User: The target is the PTS sugar transporter subunit IIB from Bacillaceae.

Target sequence: MKILLCCAAGMSTSIIVKKMQASAESQGKQYMIKAVDQGKAEDDIKDCDVVLLGPQIRFSLPRFQELGKQYNVPVEVINQMHYGMCNGEAILQHAESMVSKA

Starting nanobody, numbered sequentially along the chain: QVQLVETGGGLVQAGGSLRLSCAASGNIFSLSNMGWYRQAPGKQRELVAAILISGTTDYADSVQGRFTISRDNAKNAVYLQMNSLTPEDTAVYFCNALDIYRGPPEKFYDYWGQGTQVTVSS

This is the structural model for those sequences.
């Protein structure tokens, strides 16, 4: 599974990616988890399974959902509590739930 | 070196209340996002309440309206008030302090307590 994270700032995102990768590895899962700035997301959205937006860019959700429809890629916003606590396990579970709905 | 200690757990009847406390030996709570996690037997650990450095609070849906997180920076402590408890709230409760604000941007420090058991009987 390929997961794309889009956030305004790269530093918190790298912590979240690291914790999500650790959670996936502990479960024996080999996911590709990539973080990009929102300005570069259009290049990557067509090649991923799900997109998660940082809560700081929630206002961009309609634009990213419209773009995701073109490629059948679901887009949702990360829970603010999970983002603030860098809860990679919960964010990974969120991404997994998005695929099972599709 | 920072140590977190949870207290206030125990056995309580359904419908009852408990107040958990998390205290630290160092001055970290005013500079950290704080969370309460719980882990029931055979389940994954879940974040149930958070209070960010800004003062913003948020809760898991399963505890919204029943649990209240608060912080007292003068006492270097964080609290979880748990009301209207049900047997499904039975778990070990862990305090977590996440410090991502003091170091270089890519550094973070994650502090955990040893946990306190909460058991809710029917």
């Amino acid at each position: 599974m390929k997961i794309l994270l889009c956030c305004a700032a790269g530093m918190s995102t790298s912590i979240i990616v690291k914790k999500m990768q650790a959670s996936a590895e502990s479960q024996g899962k080999q996911y590709m988890i990539k973080a990009v700035d929102q300005g570069k997301a259009e290049d990557d959205i067509k090649d991923c399974d799900v997109v998660l937006l940082g809560p700081q860019i929630r206002f961009s959700l309609p634009r990213f959902q419209e773009l995701g429809k073109q490629y059948n890629v679901p887009v949702e916003v990360i829970n603010q509590m999970h983002y603030g606590m860098c809860n990679g396990e919960a964010i990974l579970q969120h991404a997994e739930s998005m695929v099972s709905k599709a | 070196q920072v140590q977190l200690v949870e207290t206030g757990g125990g056995l309580v009847q359904a419908g009852g209340s408990l107040r958990l406390s998390c205290a630290a030996s160092g001055n970290i709570f005013s500079l950290s996002n704080m969370g309460w996690y719980r882990q029931a037997p055979g389940k994954q650990r879940e974040l149930v309440a958070a209070i960010l450095i800004s003062g913003t609070t948020d809760y898991a849906d399963s505890v919204q309206g029943r649990f209240t997180i608060s912080r007292d920076n003068a006492k270097n402590a964080v609290y979880l008030q748990m009301n209207s408890l049900t047997p499904e709230d039975t778990a070990v409760y862990f305090c977590n302090a996440l410090d991502i604000y003091r170091g270089p941007p890519e550094k973070f420090y994650d502090y955990w307590g040893q946990g306190t058991q909460v058991t809710v009987s029917s």

Model: All structures and changes in binding here come from prediction, not measurement.

User: What does G35L/L52H/N96V/D110E do to the starting design? The binder's Gly35 and Asn96 graze target Met85, Leu52 rests on target Gly84, and Asp110 forms a salt bridge with target Lys19.

Model: It ranks worse, and the model cannot place it reliably on the target. Leucine may need more room than position 35 offers, but any of the mutations could be responsible. The starting design remains the reference for comparison.

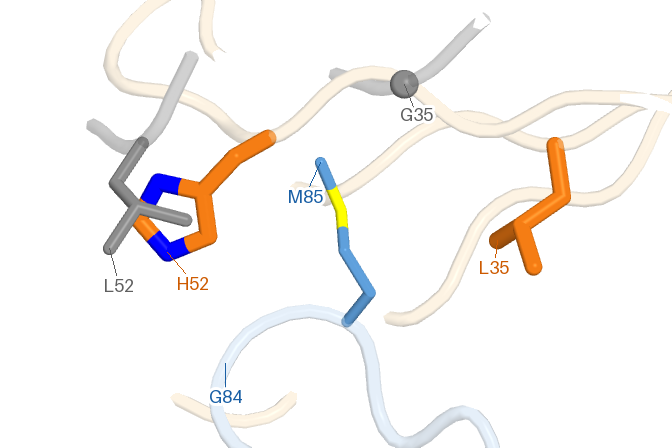
L52H and G35L near target Gly84 and Met85, with old side chains gray, new ones orange and target residues blue. These views use one predicted model apiece and draw its polar contacts as dashes; only those that persist from model to model count as bonds in the text.

User: What about T57A/D58E in CDR2? Thr57 has no lasting contact with the target, while Asp58 lies against target Met81.

Model: This pair is computed to be favorable and becomes the reference. Ala57 stays out of contact, whereas Glu58 packs against target Gln80 as well as Met81. Glutamate's extra methylene plausibly extends its reach, though neither mutation is tested alone.

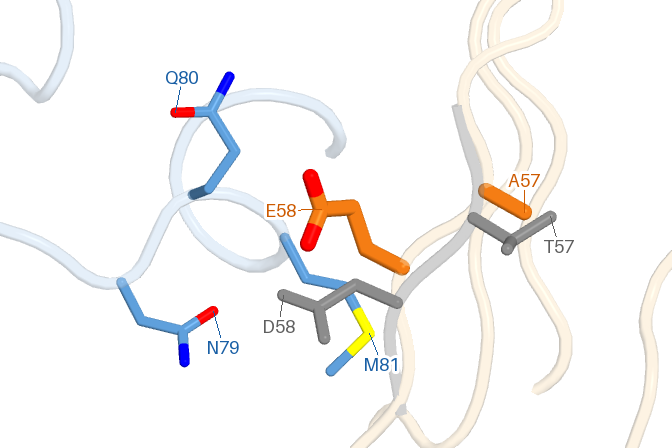
D58E and T57A with target Asn79, Gln80 and Met81.

User: How does N33Y/Y59F/L98G/G103D compare? Asn33 hydrogen-bonds to the backbone of target Gly84, and Tyr59 brushes target Met81. In CDR3, Leu98 covers target Met85 and Cys86, and Gly103 makes no steady contact.

Model: It scores far below the reference, with no dependable binding pose. Replacing a compact hydrogen-bonding group and removing a hydrophobic side chain could both be costly, but their effects cannot be separated.

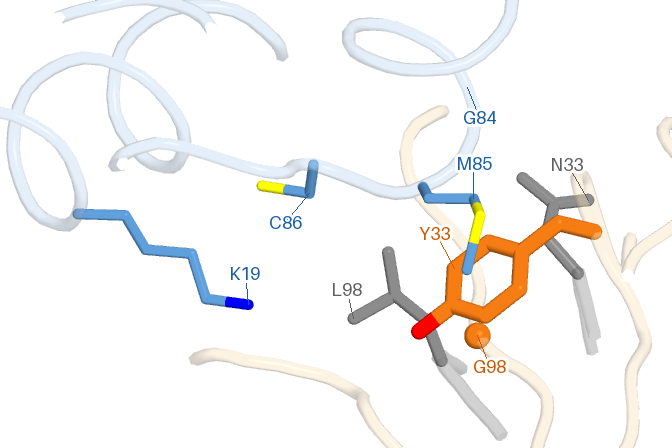
N33Y and L98G beside target Lys19, Gly84, Met85 and Cys86.

User: And G35M/L98F/P105W/E106Y? Gly35 and Leu98 both meet target Met85, while Pro105 now skims target Met11, and Glu106 lightly touches target Met11, Ser14 and Lys18.

Model: The set is predicted to be highly damaging, and the complex becomes uncertain. Every replacement is bulkier, so crowding is a reasonable guess. Losing proline could also loosen CDR3.

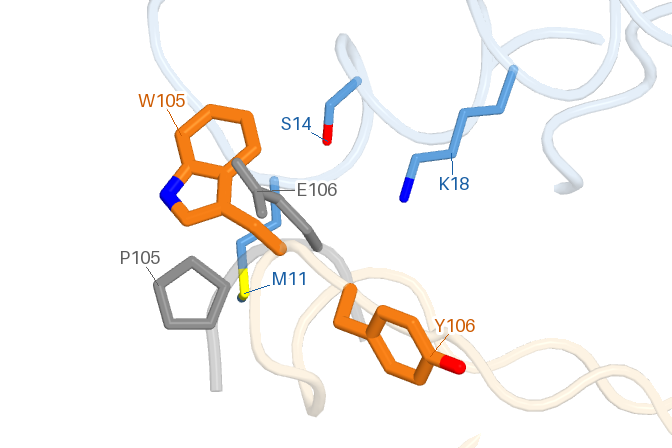
P105W and E106Y, overlaid on the reference pose, with target Met11, Ser14 and Lys18.

User: What happens with L31G/I100L/K107E/F108E? Leu31 and Lys107 stay clear of the target. Ile100 packs against target Ile15, and Phe108 against target Ile15 and Lys19.

Model: The design ranks about level with the reference, which is kept. Leu100 only grazes target Met11, Ser12 and Ile15, and Gly31, Glu107 and Glu108 make no steady contact. However, the binder's Tyr109 now packs on Ile15, and its Glu58 hydrogen-bonds to the backbone of target Met81. These gains may offset the lost packing.

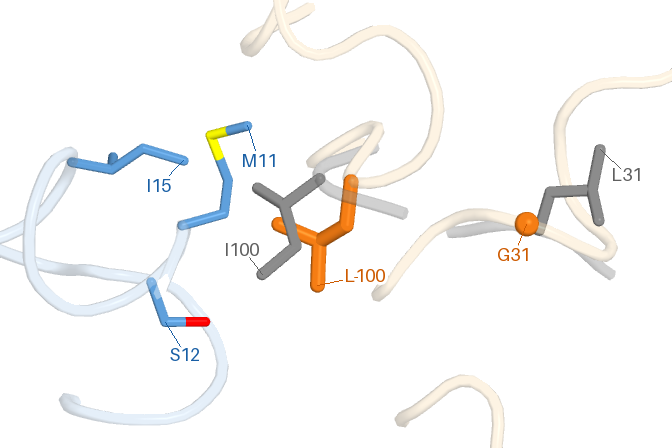
I100L and L31G with target Met11, Ser12 and Ile15.

User: Consider L52I/I100W/E106V/D110F. Leu52 sits on target Gly84, Ile100 on target Ile15, Glu106 lies loosely by target Lys18, and Asp110 pairs with target Lys19.

Model: Binding is predicted to be much weaker, and no trustworthy pose emerges. Phenylalanine cannot form the salt bridge, and tryptophan may be too large beside Ile15, though neither explanation is isolated.

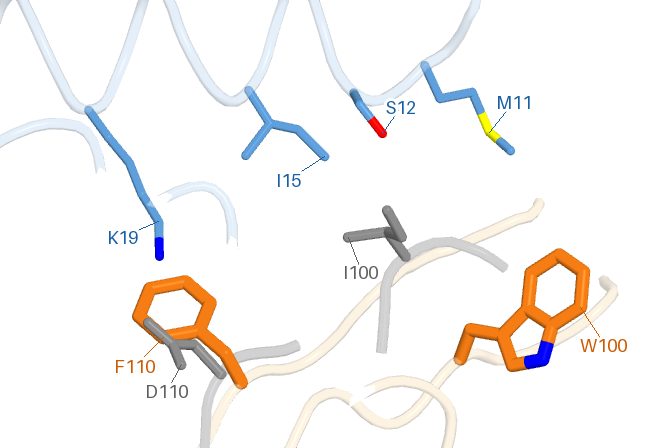
D110F and I100W, superimposed on the reference pose, near target Met11, Ser12, Ile15 and Lys19.

User: What of Y59K/E106D? Both old residues make only glancing contact, Tyr59 with target Met81 and Glu106 with target Met11, Ser14 and Lys18.

Model: The pair is predicted to be tolerated, with essentially no change, and is not carried forward. Lys59 still just brushes Met81, while Asp106 makes a backbone hydrogen bond to Lys18. That bond may be worth little, or Y59K may cancel its benefit.

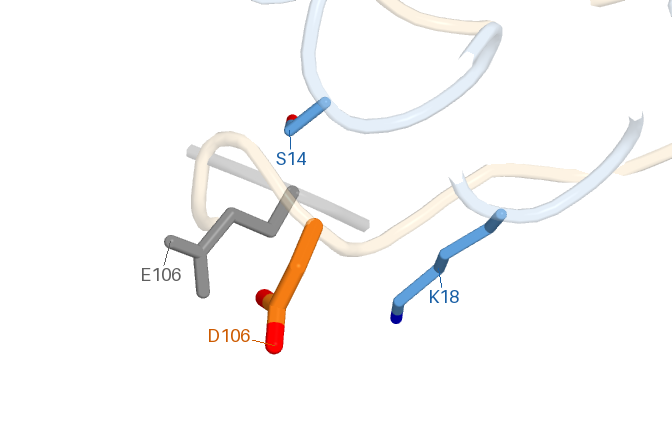
E106D beside target Ser14 and Lys18.

User: How does M34Q/G35R/Y59L/P104A fare? Met34 and Gly35 in CDR1 are at the edge of target Met85, Tyr59 is at the edge of target Met81, and Pro104 has no stable contact.

Model: It ranks far worse and has no convincing placement. Arginine brings a long, charged side chain next to a hydrophobic methionine, a likely mismatch. Met34 also typically points into a nanobody's core, where glutamine could disturb the fold.

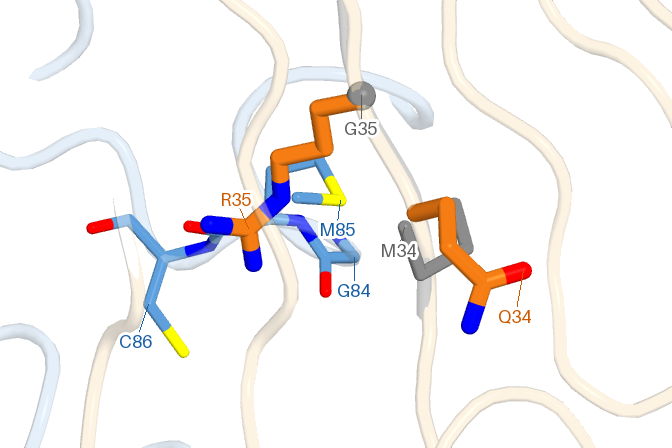
G35R and M34Q, laid onto the reference pose, with target Gly84, Met85 and Cys86.

User: And G35N/E58D/P104K/F108L? Gly35 borders target Met85, Glu58 lies on target Gln80 and Met81, Pro104 is out of contact, and Phe108 covers target Ile15 and Lys19.

Model: This is computed to be strongly unfavorable, again without a reliable pose. Leucine, methionine, arginine and asparagine at 35 have all appeared in such designs. That suggests little room for a side chain there, although other mutations always accompany them.

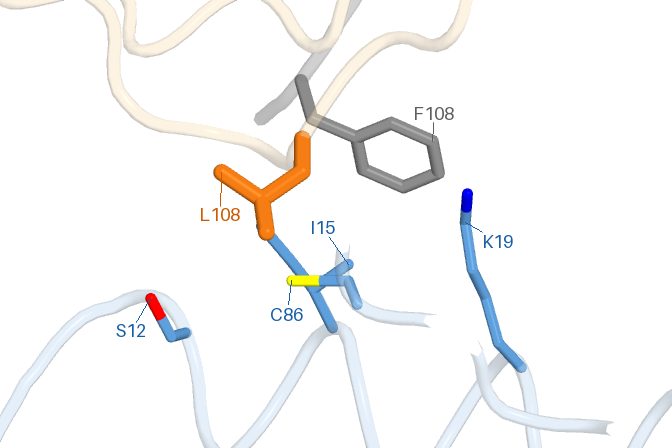
F108L, placed on the reference pose, with target Ser12, Ile15, Lys19 and Cys86.

User: What does E58K/L98I do? Glu58 packs against target Gln80 and Met81, and Leu98 against target Met85 and Cys86.

Model: It scores about the same as the reference, which stays. Lys58 keeps both contacts and adds a hydrogen bond to Gln80. Ile98 holds Met85 but loses Cys86, while the binder's Asn96 settles against Met85. Since the charge reversal is tolerated, packing probably matters more than charge at 58.

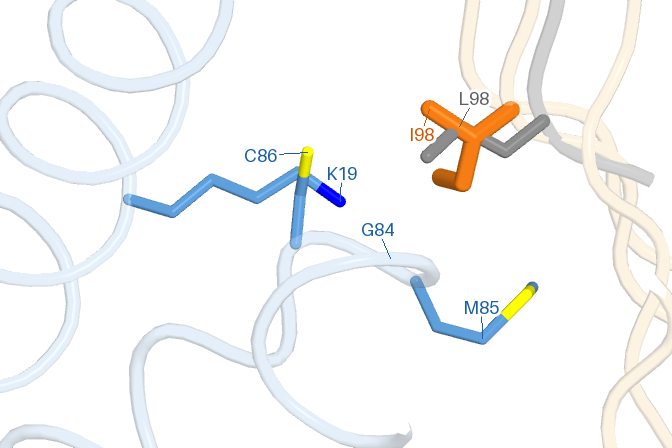
L98I near target Lys19, Gly84, Met85 and Cys86.

User: What about I100N/E106L? Ile100 rests on target Ile15, and Glu106 skims target Met11, Ser14 and Lys18.

Model: The design is predicted to bind more weakly. Asn100 only brushes Met11 and Ile15, and Leu106 has no lasting contact. A polar amide is probably a poor cover for Ile15, and leucine offers no charge to complement Lys18.

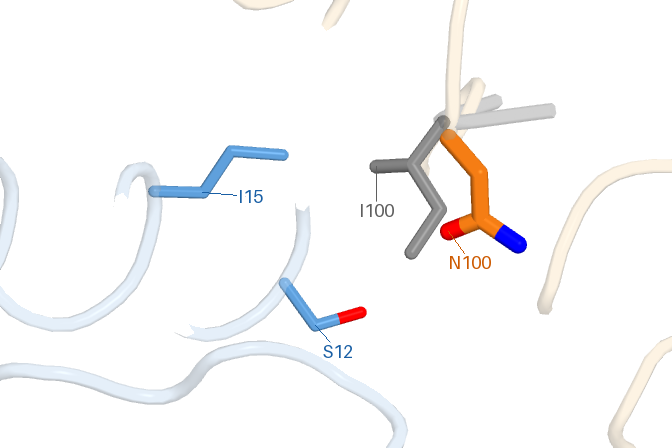
I100N with target Ser12 and Ile15.

User: How does L98Q/I100L/E106D/F108D turn out? Leu98 meets target Met85 and Cys86, Ile100 and Phe108 share target Ile15, and Glu106 grazes target Lys18.

Model: It scores far below the reference, and its pose is unresolved. I100L, E106D and an acid at 108 each appear in earlier tolerated designs, so suspicion falls on a polar glutamine beside Met85, or on weakening both hydrophobic patches at once.

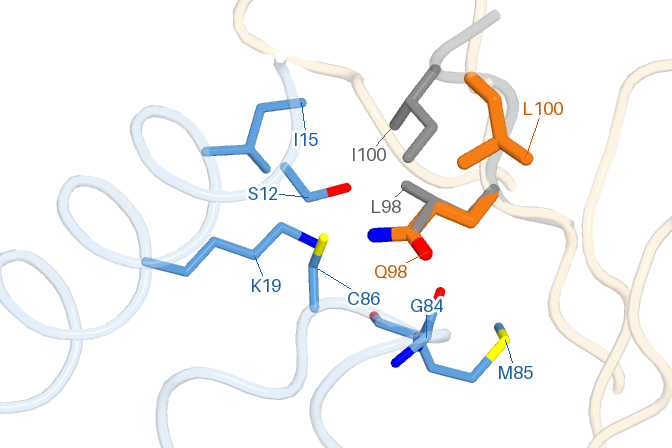
L98Q and I100L, overlaid on the reference pose, with target Ser12, Ile15, Lys19, Gly84, Met85 and Cys86.

User: And E58Y/E106D? Glu58 lies against target Gln80 and Met81, and Glu106 is in light contact with target Met11, Ser14 and Lys18.

Model: This design is predicted to bind much more tightly and becomes the reference. Tyr58 packs on Gln80 and Met81, although the binder's Ala50 loses its contact with Met81. Asp106 packs against Lys18, forming a salt bridge and a backbone hydrogen bond with it. E106D brings no net gain alongside Y59K, so the aromatic ring's broad face against methionine may be the main advantage, or the two mutations may cooperate.

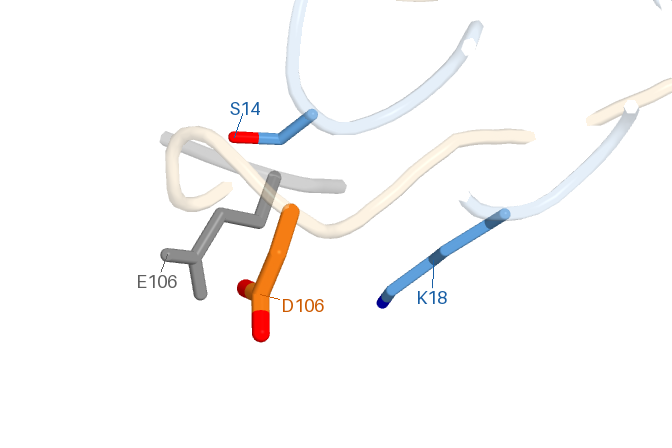
E106D with target Ser14 and Lys18.

User: What follows from N33R/F108R? Asn33 hydrogen-bonds to the backbone of target Gly84, and Phe108 lies across target Ile15 and Lys19.

Model: The pair is computed to be highly unfavorable, and the model finds no credible pose. Arg108 would put positive charge near Lys19. Arg33, like tyrosine earlier, may be too large to reproduce asparagine's backbone bond.

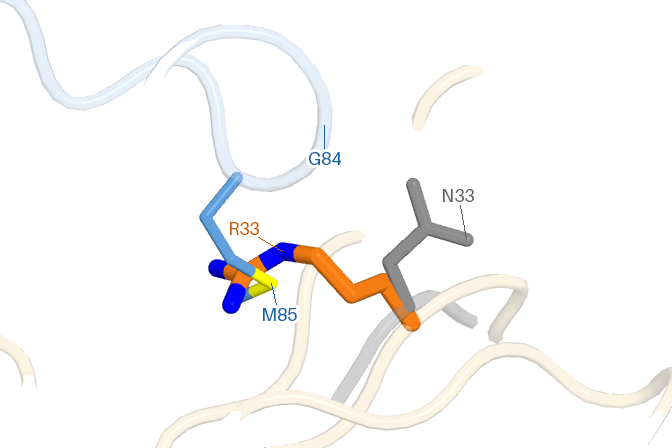
N33R, superimposed on the reference pose, beside target Gly84 and Met85.

User: What about L52S/Y59H/Y101R/K107Q? Leu52 packs on target Gly84, while Tyr59, Tyr101 and Lys107 graze target Met81, Met11 and Ile15, respectively.

Model: It ranks far worse than the reference. Ser52 and Gln107 lose steady contact, while His59 and Arg101 keep their light touches. The clearest loss is at Gly84, which serine is probably too small to cover. Histidine and isoleucine at 52 also appear only in poorer designs, hinting that leucine's shape matters.

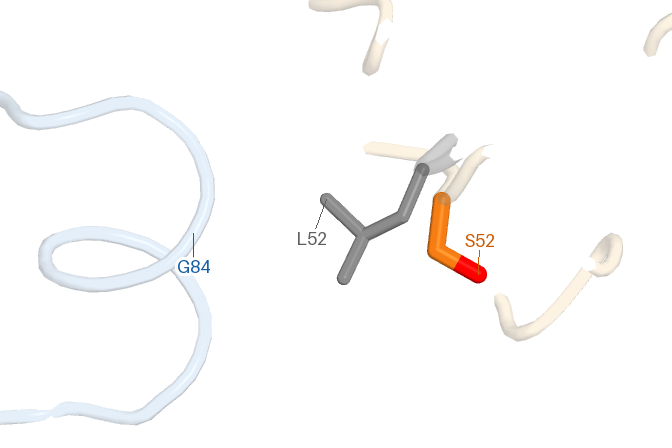
L52S near target Gly84.

User: How does Y58F/D99R/I100M/K107R compare? Tyr58 covers target Gln80 and Met81, Asp99 has no steady contact, Ile100 packs on target Ile15, and Lys107 brushes that same residue.

Model: The set is predicted to be advantageous and becomes the reference. Phe58 keeps both contacts, suggesting the hydroxyl is dispensable, and Met100 spans target Met11 and Ile15. Arg99 remains out of contact, and Arg107 still just grazes Ile15. The binder's Ala50 regains Met81, and its Asp106 packs on Met11. Methionine's flexible reach may help, but no single mutation can be credited.

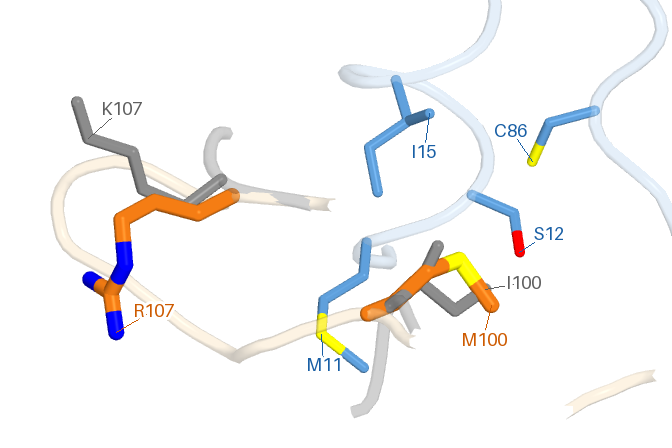
I100M and K107R with target Met11, Ser12, Ile15 and Cys86.

User: Which design is best overall?

Model: That last one, carrying T57A/D58F/D99R/I100M/E106D/K107R. It ranks far better than the start and has a confidently predicted interface.

Final sequence: QVQLVETGGGLVQAGGSLRLSCAASGNIFSLSNMGWYRQAPGKQRELVAAILISGTAFYADSVQGRFTISRDNAKNAVYLQMNSLTPEDTAVYFCNALRMYRGPPDRFYDYWGQGTQVTVSS

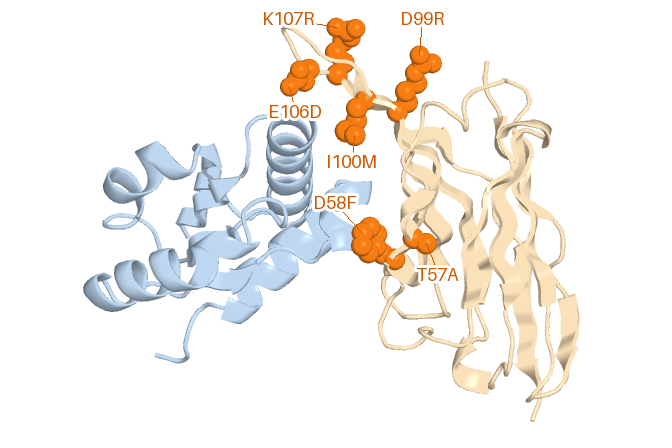
The whole final complex, with the target pale blue, the binder pale orange and side chains that differ from the start as orange spheres.

User: What does this target want from a binder?

Model: The predictions favor hydrophobic cover on two patches. On the first, the binder's Leu47 and Ala50 meet target Met81 and Met85, Leu52 covers Gly84, Leu98 covers Met85 and Cys86, and an aromatic ring at 58 lies on Gln80 and Met81. On the second, the binder's Met100 spans target Met11 and Ile15, while Phe108 covers Ile15 and Lys19, though its loss can apparently be offset.

Polar contacts complete the modelled interface. The binder's Asn33 bonds to the backbone of target Gly84, and its framework Gln44 to target Glu89 and Gln93. Short acids suit the lysine-bearing helix: binder Asp106 hydrogen-bonds to target Ser14 and, through backbone, to Lys18, while Asp110 forms a salt bridge with Lys19.

The predictions argue against side chains at binder position 35, bulk at 33, polar residues at 98 or 100, and replacing Leu52 or Asp110. Because these mutations always come in groups, each warning remains an inference.